The target is a late competence development ComFB family protein from Oxynema: MMNTRIINLTEPFVAEEIEKILETYPFHPYQQVFAHPELRQKLMAHVLSRIPNQYAVVKTPESCHIAMEKIHASIALQLDVKAAIHQGIRQLFELNADWAVGHIPSPDEPSYAASSWFG

The starting binder is an antibody Fv with a heavy chain (HC) and a light chain (LC): VH: DVKLQESGGGSVKLGGSLKLSCVVSGFTFSKSSMSWVRQTPEKRLELVAVIYVNSGGTYYPDNVKGRFTISRDNAENTLYLQMSSLKSEDTALYYCARPNFEVDTLDYWGQGTSVTVSS VL: DIQLTQSPASLAVSLGQRATISCRASQSLSTSRDNLLHWYQHKPGQPPKLLIKYASTLESGVPARFSGSGSGTDFTLNIHPVEEEDTATYYCQHFYGLTLTFGGGTKLEIK

Co-folded model of the target and the binder:
Amino acid sequence: MMNTRIINLTEPFVAEEIEKILETYPFHPYQQVFAHPELRQKLMAHVLSRIPNQYAVVKTPESCHIAMEKIHASIALQLDVKAAIHQGIRQLFELNADWAVGHIPSPDEPSYAASSWFG
Amino acid sequence: DVKLQESGGGSVKLGGSLKLSCVVSGFTFSKSSMSWVRQTPEKRLELVAVIYVNSGGTYYPDNVKGRFTISRDNAENTLYLQMSSLKSEDTALYYCARPNFEVDTLDYWGQGTSVTVSS
Amino acid sequence: DIQLTQSPASLAVSLGQRATISCRASQSLSTSRDNLLHWYQHKPGQPPKLLIKYASTLESGVPARFSGSGSGTDFTLNIHPVEEEDTATYYCQHFYGLTLTFGGGTKLEIK
């Protein structure tokens, strides 16, 4: 029959909040730095290691729908996630500044613009 | 021993310009973010500017944005604050300080340099 | 933006007594892990000094007579027993986004 798997219900919510919060930061250099997949993954890991994660065992993607609605409604989780995202942006930017400067696309670079359309 | 020593303060007329310096020792300056914080005559403490390590990323609150420029010379272990279009509310004791983004504090401060803006 | 309101603006306390300083935030600073509020001491003629991080954790080298408490929007710094060297202005602080905010300060004097 269908295989079960463990999923992190909190991760999609964190990904959504990262996008919202980064929009409040200056595009250069912050949004550009965290457009790189390596830095985005480091930010996700930073946040997930600092918040109360919720997991579920699911057989189908549809069966986690109600649990995801509870995640979005939790005001306490939202505060945890927002705080961790802001802290993660500050820490990771500082720790990765030399690498980030070398990987920040110019505003004129076609590869960055094309990537943001396809990613 | 960590040392931060500000200099360059003084009296200046409204609309004038002044450049502050902060010489740093006791930690790897090129790998640290730095900031300027001021204490007003009313004893309020206010962030003035942040500069991130090597990336060139900066932050200014609205009340100084466009008038103040934070910069650094990593070879000379020196932080700068170029102030222009000075206003009476810029009268303050200016500190350089090192942020600690792991705990979101300012863990090292200088002795401060006084700036007086007079009409 | 988050506003930090300290009270009182100043106080005078007898040597050996207890000083109590309040900081109120315009919105909650509490996560499930931490209270994101810090305390600084600023003595005349010296740079400001971090005393307490995360509302209640003493910085290394800070005497045990300093303590912090509170959660949500209400935080307290206590000094007991007060000593001569505690004459200073005390500030609460929060870091929000790319900036940080200080409370208005509380001046402590020893009678």
């Amino acid at each position: 029959m269908m295989n079960t798997r463990i999923i992190n219900l909190t991760e999609p919510f964190v990904a959504e909040e990262i996008e919202k919060i980064l929009e409040t930061y200056p595009f250069h250099p912050y949004q550009q730095v965290f457009a790189h997949p390596e830095l985005r993954q480091k930010l996700m890991a930073h946040v997930l290691s600092r918040i109360p994660n919720q997991y579920a065992v699911v057989k189908t993607p549809e069966s986690c729908h109600i649990a995801m609605e509870k995640i979005h409604a939790s005001i306490a989780l939202q505060l945890d996630v927002k705080a961790a995202i802001h802290q993660g942006i500050r820490q990771l930017f500082e720790l990765n500044a030399d690498w980030a400067v070398g990987h920040i696309p110019s505003p004129d670079e076609p590869s960055y613009a094309a990537s943001s359309w396809f990613g | 021993d960590v040392k931060l020593q500000e200099s360059g303060g003084g009296s200046v007329k409204l609309g004038g310009s002044l450049k502050l310096s902060c010489v740093v020792s006791g930690f790897t300056f090129s790998k640290s973010s730095m900031s300027w914080v001021r204490q007003t005559p009313e004893k309020r403490l206010e962030l003035v500017a942040v500069i991130y390590v090597n990336s060139g990323g900066t932050y200014y609150p609205d009340n100084v944005k466009g008038r103040f420029t934070i910069s650094r010379d990593n070879a000379e272990n020196t932080l700068y604050l170029q102030m222009s279009s000075l206003k009476s509310e810029d009268t303050a004791l200016y500190y350089c300080a090192r942020p600690n983004f792991e705990v979101d504090t300012l863990d090292y401060w200088g002795q401060g340099t006084s700036v007086t803006v007079s009409s | 933006d988050i506003q930090l309101t300290q009270s009182p603006a100043s106080l005078a306390v007898s040597l050996g007594q207890r000083a109590t300083i309040s900081c109120r935030a315009s919105q909650s600073l509490s996560t499930s892990r931490d209270n994101l509020l810090h305390w600084y001491q600023h003595k005349p003629g010296q740079p400001p000094k971090l005393l307490i991080k995360y509302a209640s954790t003493l910085e290394s080298g800070v005497p045990a007579r300093f303590s912090g408490s509170g959660s949500g929007t209400d935080f307290t710094l206590n000094i007991h027993p007060v000593e001569e060297e505690d004459t200073a202005t005390y500030y609460c602080q929060h870091f929000y986004g790319l900036t940080l905010t200080f409370g208005g300060g509380t001046k402590l004097e020893i009678k």

The site is mostly helical. Target Arg90 forms a salt bridge with HC Asp104, while target Asp80, Glu94 and Asp98 take hydrogen bonds from LC Ser32, HC Ser33 and HC Asn54, respectively. Target Tyr25, Tyr30 and Phe93 add aromatic surface. Binder residues are marked HC or LC and numbered sequentially along each chain, not by an antibody scheme. All structures and outcomes here are computed predictions, not assay results.

Round 1 changes LC Leu36 to Thr and LC Gly97 to Glu. The leucine only grazes target Ala83, and the glycine backbone hydrogen bonds to target Arg90. In the prediction, the variant looks like a worse binder than the starting design, which remains the reference, meaning the best design so far. No reliable pose emerges, so the new contacts are unknown. Glutamate may disturb the backbone geometry that glycine allows, but either replacement could be responsible.

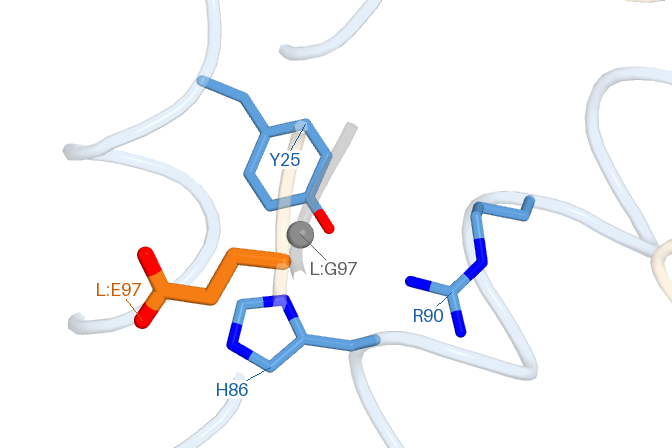
LC Gly97 to Glu is overlaid on the earlier pose, with the old residue gray, the new one orange, and target Tyr25, His86 and Arg90 blue. The close-ups each come from a single predicted structure, whose polar contacts are dashed; only those that persist from model to model count as bonds in the text.

Round 2 changes LC Tyr54 to Gly in CDR-L2, where the tyrosine brushes target Gln87. The variant is predicted to bind less strongly and is set aside. It cannot be placed on the target with confidence. So faint a contact hardly explains the loss, although the ring may help support neighboring loops.

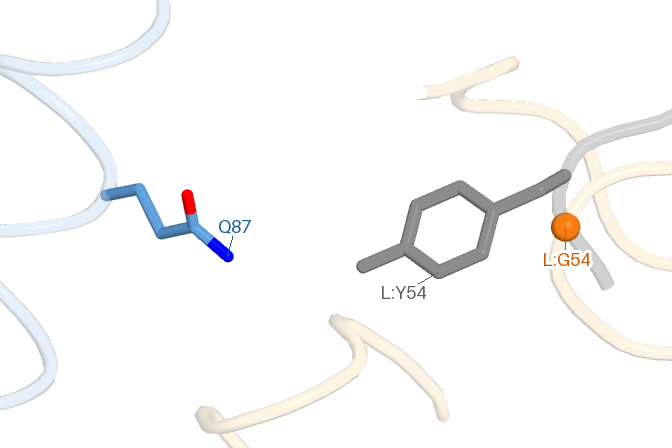
LC Tyr54 to Gly is shown beside target Gln87.

Round 3 pairs HC Val53 to Pro with LC Leu98 to Ile. The valine, in CDR-H2, rests on target Glu94 and Ala97, and the leucine, in CDR-L3, on target Tyr25 and Tyr30. As far as predicted binding goes, the pair is beneficial, and the variant becomes the reference. Proline keeps the valine's partners, isoleucine adds target Pro26, and HC Tyr52 gains contact with target Glu94. Proline may steady its loop and isoleucine may fit its patch better, but this round cannot divide the credit.

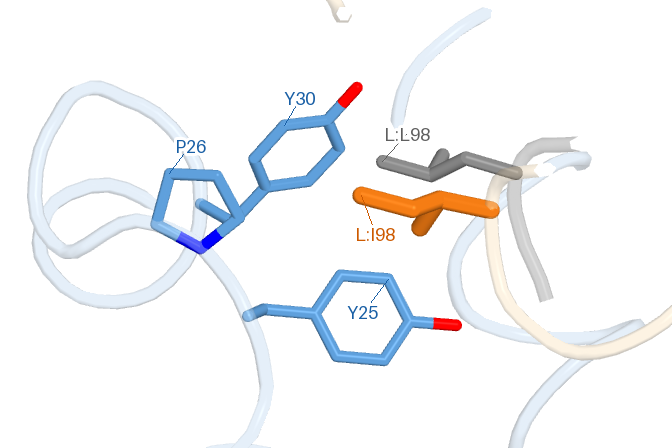
LC Leu98 to Ile is shown with target Tyr25, Pro26 and Tyr30.

Round 4 changes HC Gly57 to Leu in CDR-H2, where glycine has only glancing contact with target Pro29 and Phe93. The modelled variant looks like a better binder than the reference and takes its place. Leucine lies against target Pro29, Phe93, Ala97, Ala100 and Val101. Elsewhere, the HC Phe101 backbone gains a hydrogen bond to target Gln87, and HC Tyr52 leaves target Tyr30. The likely benefit is burial of a hydrophobic patch that glycine, lacking a side chain, leaves uncovered.

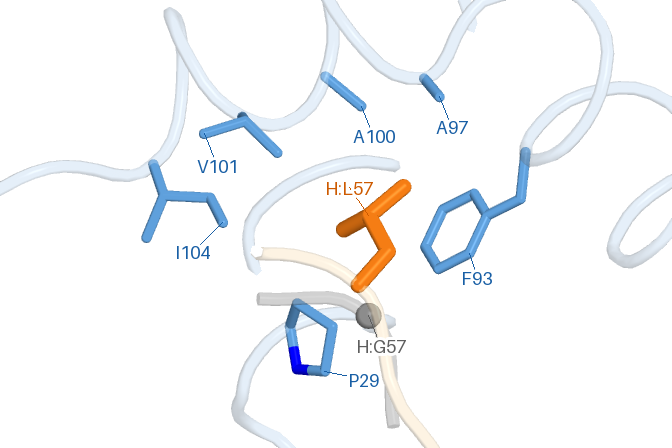
HC Gly57 to Leu is shown with target Pro29, Phe93, Ala97, Ala100, Val101 and Ile104.

Round 5 changes LC Tyr96 to Phe in CDR-L3, where the tyrosine has no lasting contact with the target. The variant is expected to bind more strongly, and the replacement is carried forward. Phenylalanine settles against target Leu79, Lys82 and Ala83. The two residues differ only by a hydroxyl, which is costly to bury without a hydrogen bond partner, so removing it plausibly suits this largely nonpolar surface.

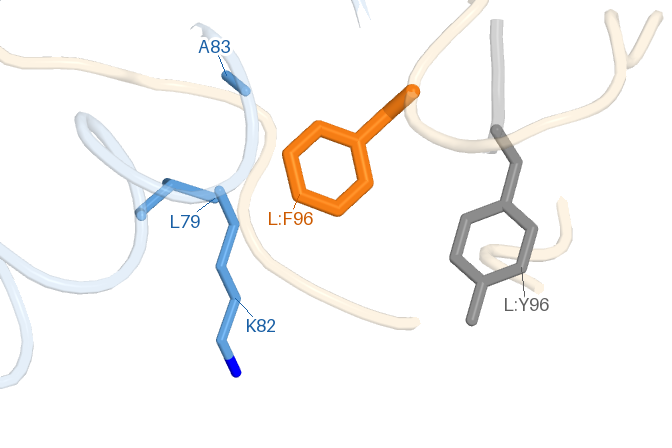
LC Tyr96 to Phe is shown with target Leu79, Lys82 and Ala83.

Round 6 changes HC Glu102 to His in CDR-H3. In the reference, the glutamate's backbone hydrogen bonds to target Gln87. For computed binding, the replacement is neutral, and the reference stands. Histidine keeps that bond and adds contact with target Gln91. Because the bond comes from the main chain, the side chain's identity may matter little.

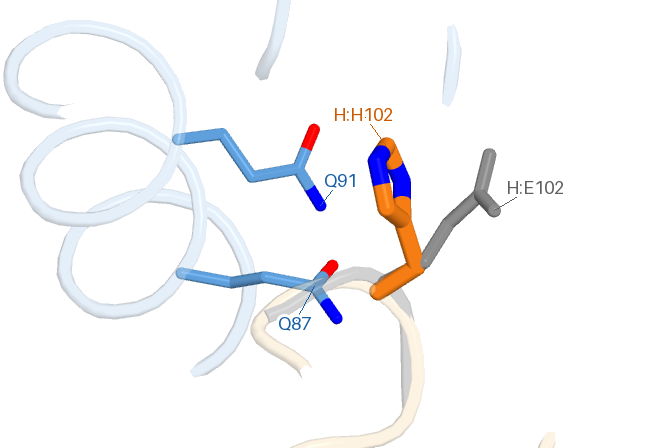
HC Glu102 to His is shown with target Gln87 and Gln91.

Round 7 combines HC Ser33 to Trp with HC Asp104 to Glu. The serine, in CDR-H1, hydrogen bonds to target Glu94 through both backbone and side chain, and the aspartate, in CDR-H3, pairs with target Arg90. The variant looks like a far worse binder in the prediction and is dropped. No dependable pose is found. Tryptophan lacks the serine hydroxyl and probably crowds the site, while the longer glutamate may misalign the salt bridge. Their effects cannot be separated.

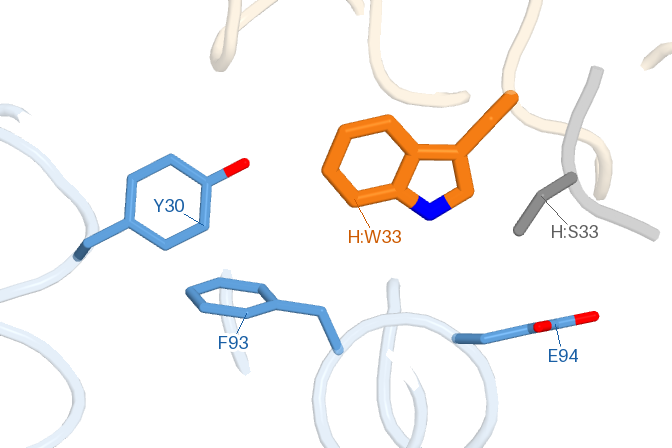
HC Ser33 to Trp is shown with target Tyr30, Phe93 and Glu94.

Round 8 returns LC Ile98 to Leu. The isoleucine now sits against target Tyr25 and Pro26. The variant is predicted to bind less strongly, so isoleucine stays. Leucine touches both residues plus target Tyr30, and LC Thr31 reaches target Leu79, but LC Phe95 loses its backbone hydrogen bond to target Arg90. Leucine's shape may shift CDR-L3 enough to outweigh the added packing. This suggests that isoleucine contributes to the gain in round 3.

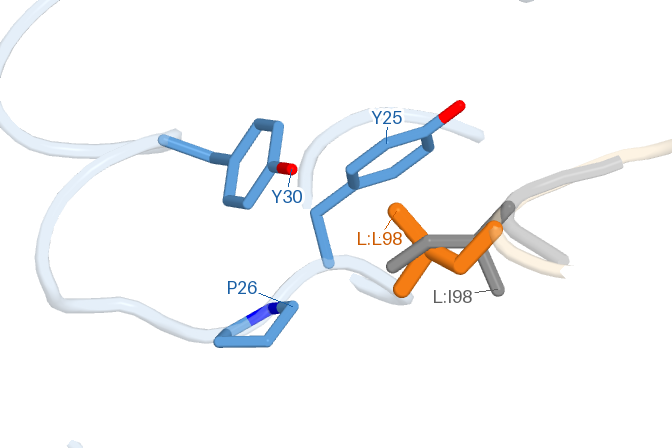
LC Ile98 to Leu is shown with target Tyr25, Pro26 and Tyr30.

Round 9 changes HC Asn54 to Tyr in CDR-H2. The asparagine lies against target Ala97 and Val101 and hydrogen bonds to target Asp98. As far as modelled binding goes, the replacement is severely detrimental and is not kept. The variant's placement is too uncertain to assign contacts. A bulky ring probably cannot reproduce the close fit and hydrogen bond of the small amide.

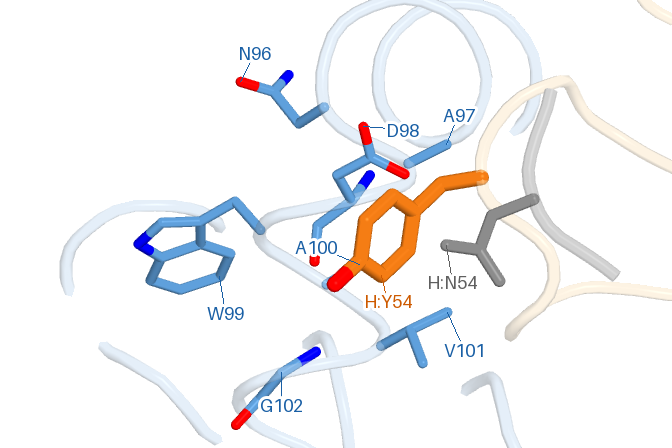
HC Asn54 to Tyr is overlaid on the earlier pose beside target Asn96 through Gly102.

Round 10 changes HC Pro53 to Trp, where proline rests on target Glu94 and Ala97. The computed variant looks like a far worse binder than the reference and is discarded. Tryptophan touches only target Glu94. HC Ser33 loses its backbone bond to that glutamate, HC Tyr52 leaves target Arg90, and HC Asn54 trades its bond with target Asp98 for one to the target Glu94 backbone. Although HC Ser55 picks up target Ala97, the large indole appears to push its neighbors out of register.

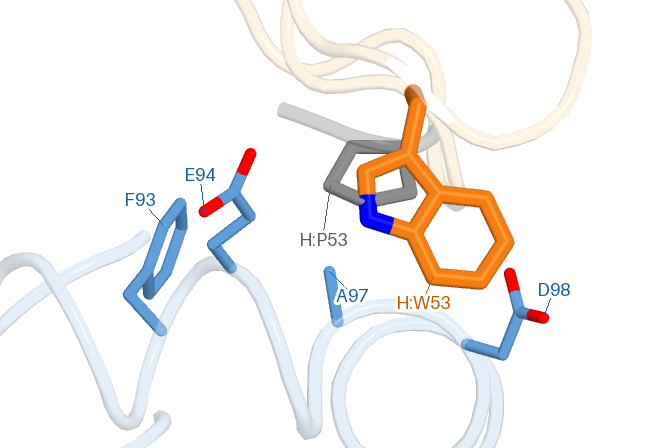
HC Pro53 to Trp is shown with target Phe93, Glu94, Ala97 and Asp98.

Round 11 changes LC Arg33 to Lys in CDR-L1, where arginine hydrogen bonds to the backbone of target Arg50. The variant is expected to bind about as strongly, leaving the reference unchanged. Lysine gives up the bond and just skims target Asp80. The bond may be worth little, perhaps because it holds two positively charged residues close together.

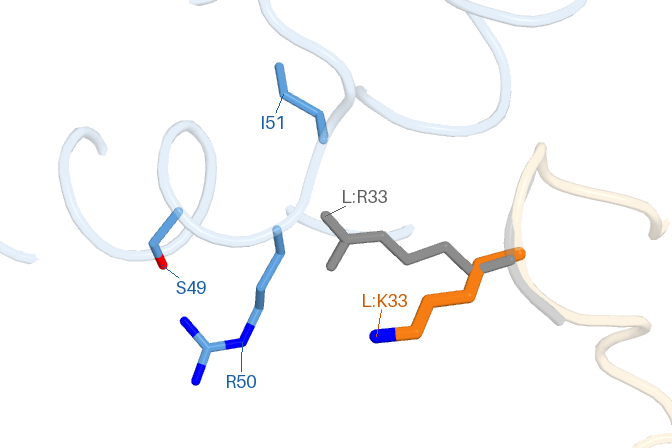
LC Arg33 to Lys is shown with target Ser49, Arg50 and Ile51.

Round 12 changes HC Leu57 to Met. In the reference, leucine covers target Pro29, Phe93, Ala97 and Val101. The predicted effect on binding is neutral, and leucine is retained. Methionine covers the same residues plus target Ala100, while LC Thr31 meets target Leu79 and LC Phe96 meets target His86. Either hydrophobic side chain seems sufficient to bury the patch.

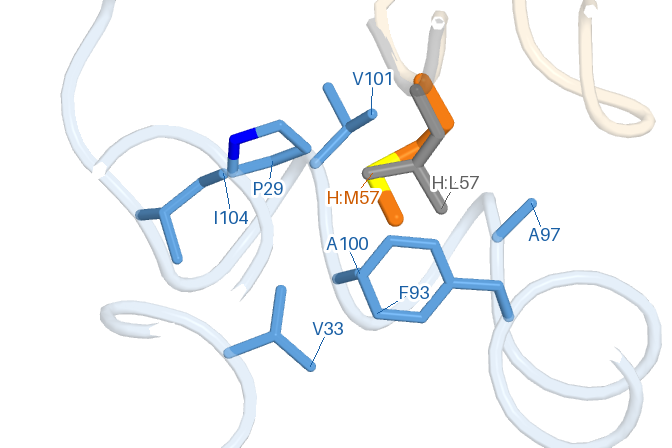
HC Leu57 to Met is shown with target Pro29, Val33, Phe93, Ala97, Ala100, Val101 and Ile104.

Round 13 changes HC Gly56 to Arg in CDR-H2, where glycine lightly touches target Pro29 and Val101. As modelled, the variant looks like neither a better nor a worse binder, so the reference holds. Arginine leans on target Val101, and LC Thr31 again reaches target Leu79. No salt bridge appears, and the modest packing may only offset the cost of restraining a long side chain.

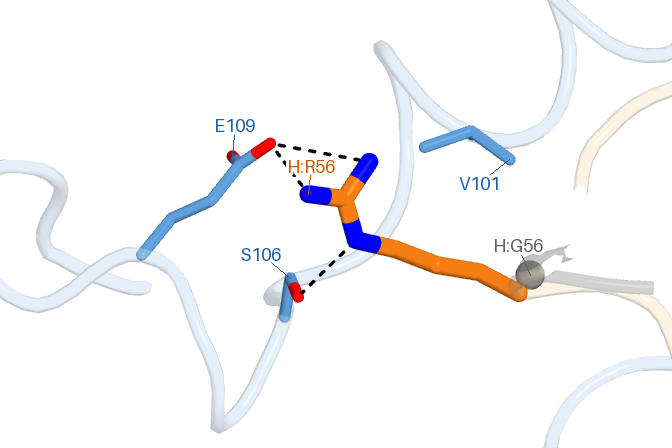
HC Gly56 to Arg is shown with target Val101, Ser106 and Glu109.

Round 14 combines HC Pro53 to Ile with HC Asn54 to Arg. Proline contacts target Glu94 and Ala97, while asparagine contacts target Ala97 and Val101 and bonds to target Asp98. The variant is predicted to bind far less strongly and is dropped. Arginine keeps the packing and forms a salt bridge with target Asp98, but isoleucine loses target Ala97. HC Tyr52 leaves target Arg90 and Glu94, and LC Phe95 loses its backbone bond to target Arg90. The added bulk probably disturbs more than the salt bridge repays, though neither replacement can be blamed alone.

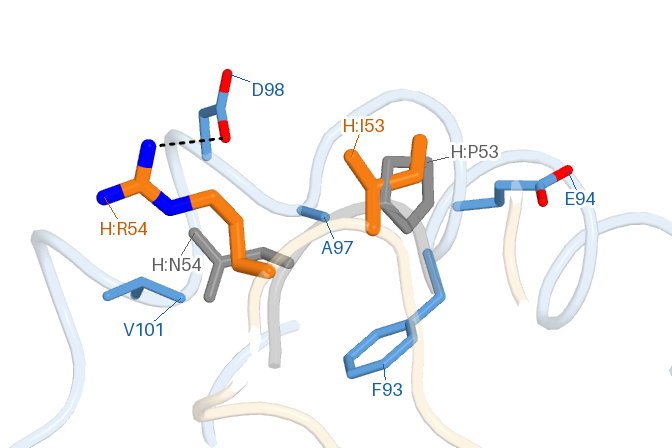
HC Pro53 to Ile and HC Asn54 to Arg are shown with target Phe93, Glu94, Ala97, Asp98 and Val101.

Round 15 changes LC Ile98 to Ala, where isoleucine contacts target Tyr25 and Pro26. For computed binding, the replacement is neutral and is not adopted. Alanine keeps only target Tyr25, HC Tyr59 takes up target Pro26, and LC Phe96 loses target Leu79. Since alanine is tolerated where leucine is not, avoiding an awkward shape probably matters more here than filling space.

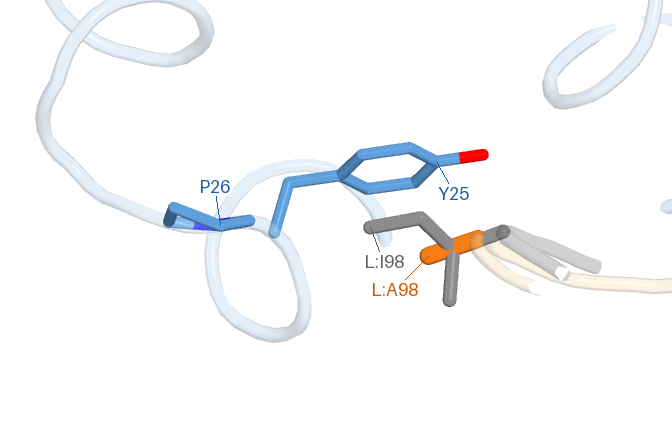
LC Ile98 to Ala is shown with target Tyr25 and Pro26.

Round 16 changes HC Val103 to Tyr in CDR-H3, where valine scarcely reaches target Gln87. In the prediction, the variant looks no better or worse than the reference, which stays. Tyrosine makes no persistent target contact, so its ring probably points away from the interface.

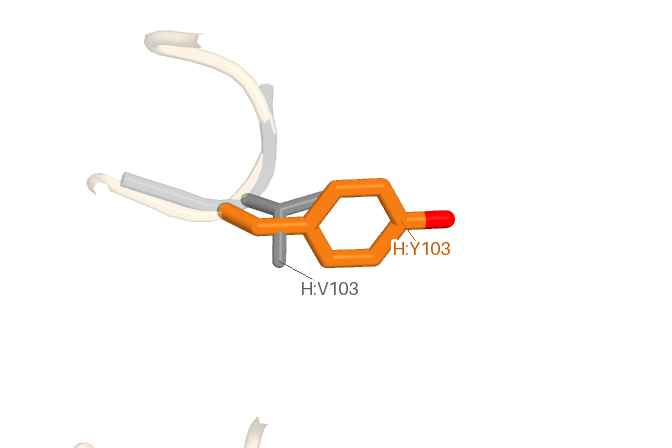
HC Val103 to Tyr is shown with no target residue near enough to draw.

Round 17 changes LC Phe96 to Val, where the ring lies on target Leu79, Lys82 and Ala83. The variant is expected to bind about as strongly, and phenylalanine remains. Valine touches only target Ala83, LC Thr31 gains target Leu79, and LC Ile98 loses target Pro26. The gain in round 5 may therefore owe more to shedding the hydroxyl than to the ring's wider contacts.

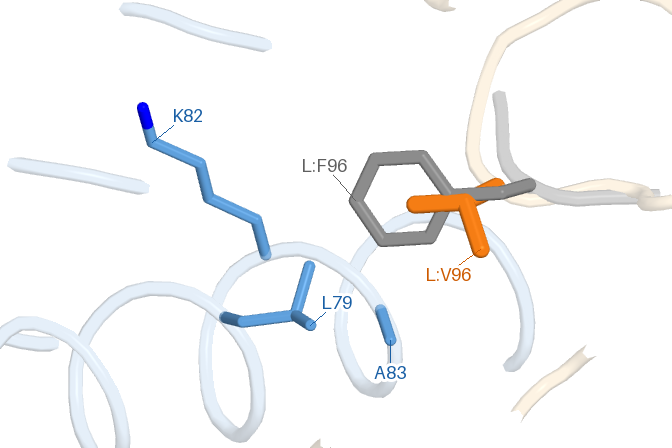
LC Phe96 to Val is shown with target Leu79, Lys82 and Ala83.

The best design overall is the reference from round 5, which is predicted to bind far better than the starting design. It carries HC Val53 to Pro, HC Gly57 to Leu, LC Tyr96 to Phe and LC Leu98 to Ile, and its interface is modelled with confidence.

Its sequence is: VH: DVKLQESGGGSVKLGGSLKLSCVVSGFTFSKSSMSWVRQTPEKRLELVAVIYPNSGLTYYPDNVKGRFTISRDNAENTLYLQMSSLKSEDTALYYCARPNFEVDTLDYWGQGTSVTVSS VL: DIQLTQSPASLAVSLGQRATISCRASQSLSTSRDNLLHWYQHKPGQPPKLLIKYASTLESGVPARFSGSGSGTDFTLNIHPVEEEDTATYYCQHFFGITLTFGGGTKLEIK

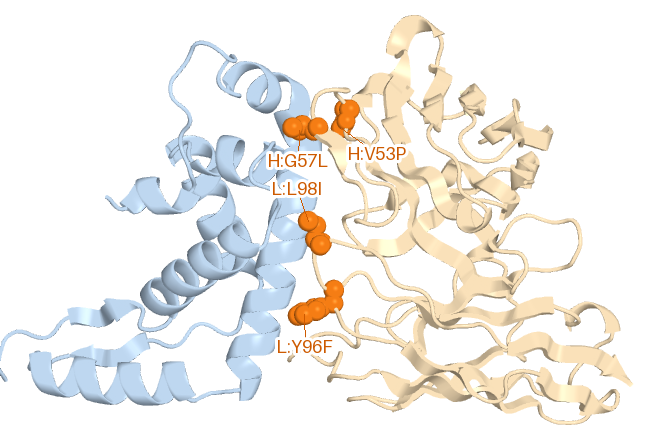
The whole complex shows the target in pale blue and the binder in pale orange, with side chains that differ from the start as orange spheres.

Against this target, the predictions favor a preserved polar network flanked by nonpolar side chains. In that network, HC Ser33 bonds to target Glu94, HC Asn54 to target Asp98, and LC Ser32 to target Asp80. HC Asp104 and the backbones of LC Phe95 and LC Gly97 hold target Arg90, while HC Tyr52 and HC Phe101 lie against target Arg90 and Glu94. Most of these roles are inferred from the modelled structure and are not tested singly.

Around this core, the predictions favor leucine or methionine at HC 57, covering the patch around target Pro29, Phe93, Ala97 and Val101. They favor phenylalanine or valine over tyrosine at LC 96, and isoleucine or alanine over leucine at LC 98. Compact proline suits HC 53, though its advantage over valine is never isolated. HC 56, HC 102, HC 103 and LC 33 tolerate the replacements tried without benefiting.

The predictions argue against stripping the ring from LC Tyr54 and, less certainly, against replacing LC Gly97 or LC Leu36. Above all, they disfavor added bulk facing target Glu94, Ala97 and Asp98: every variant with a large predicted loss enlarges HC 33, HC 53 or HC 54.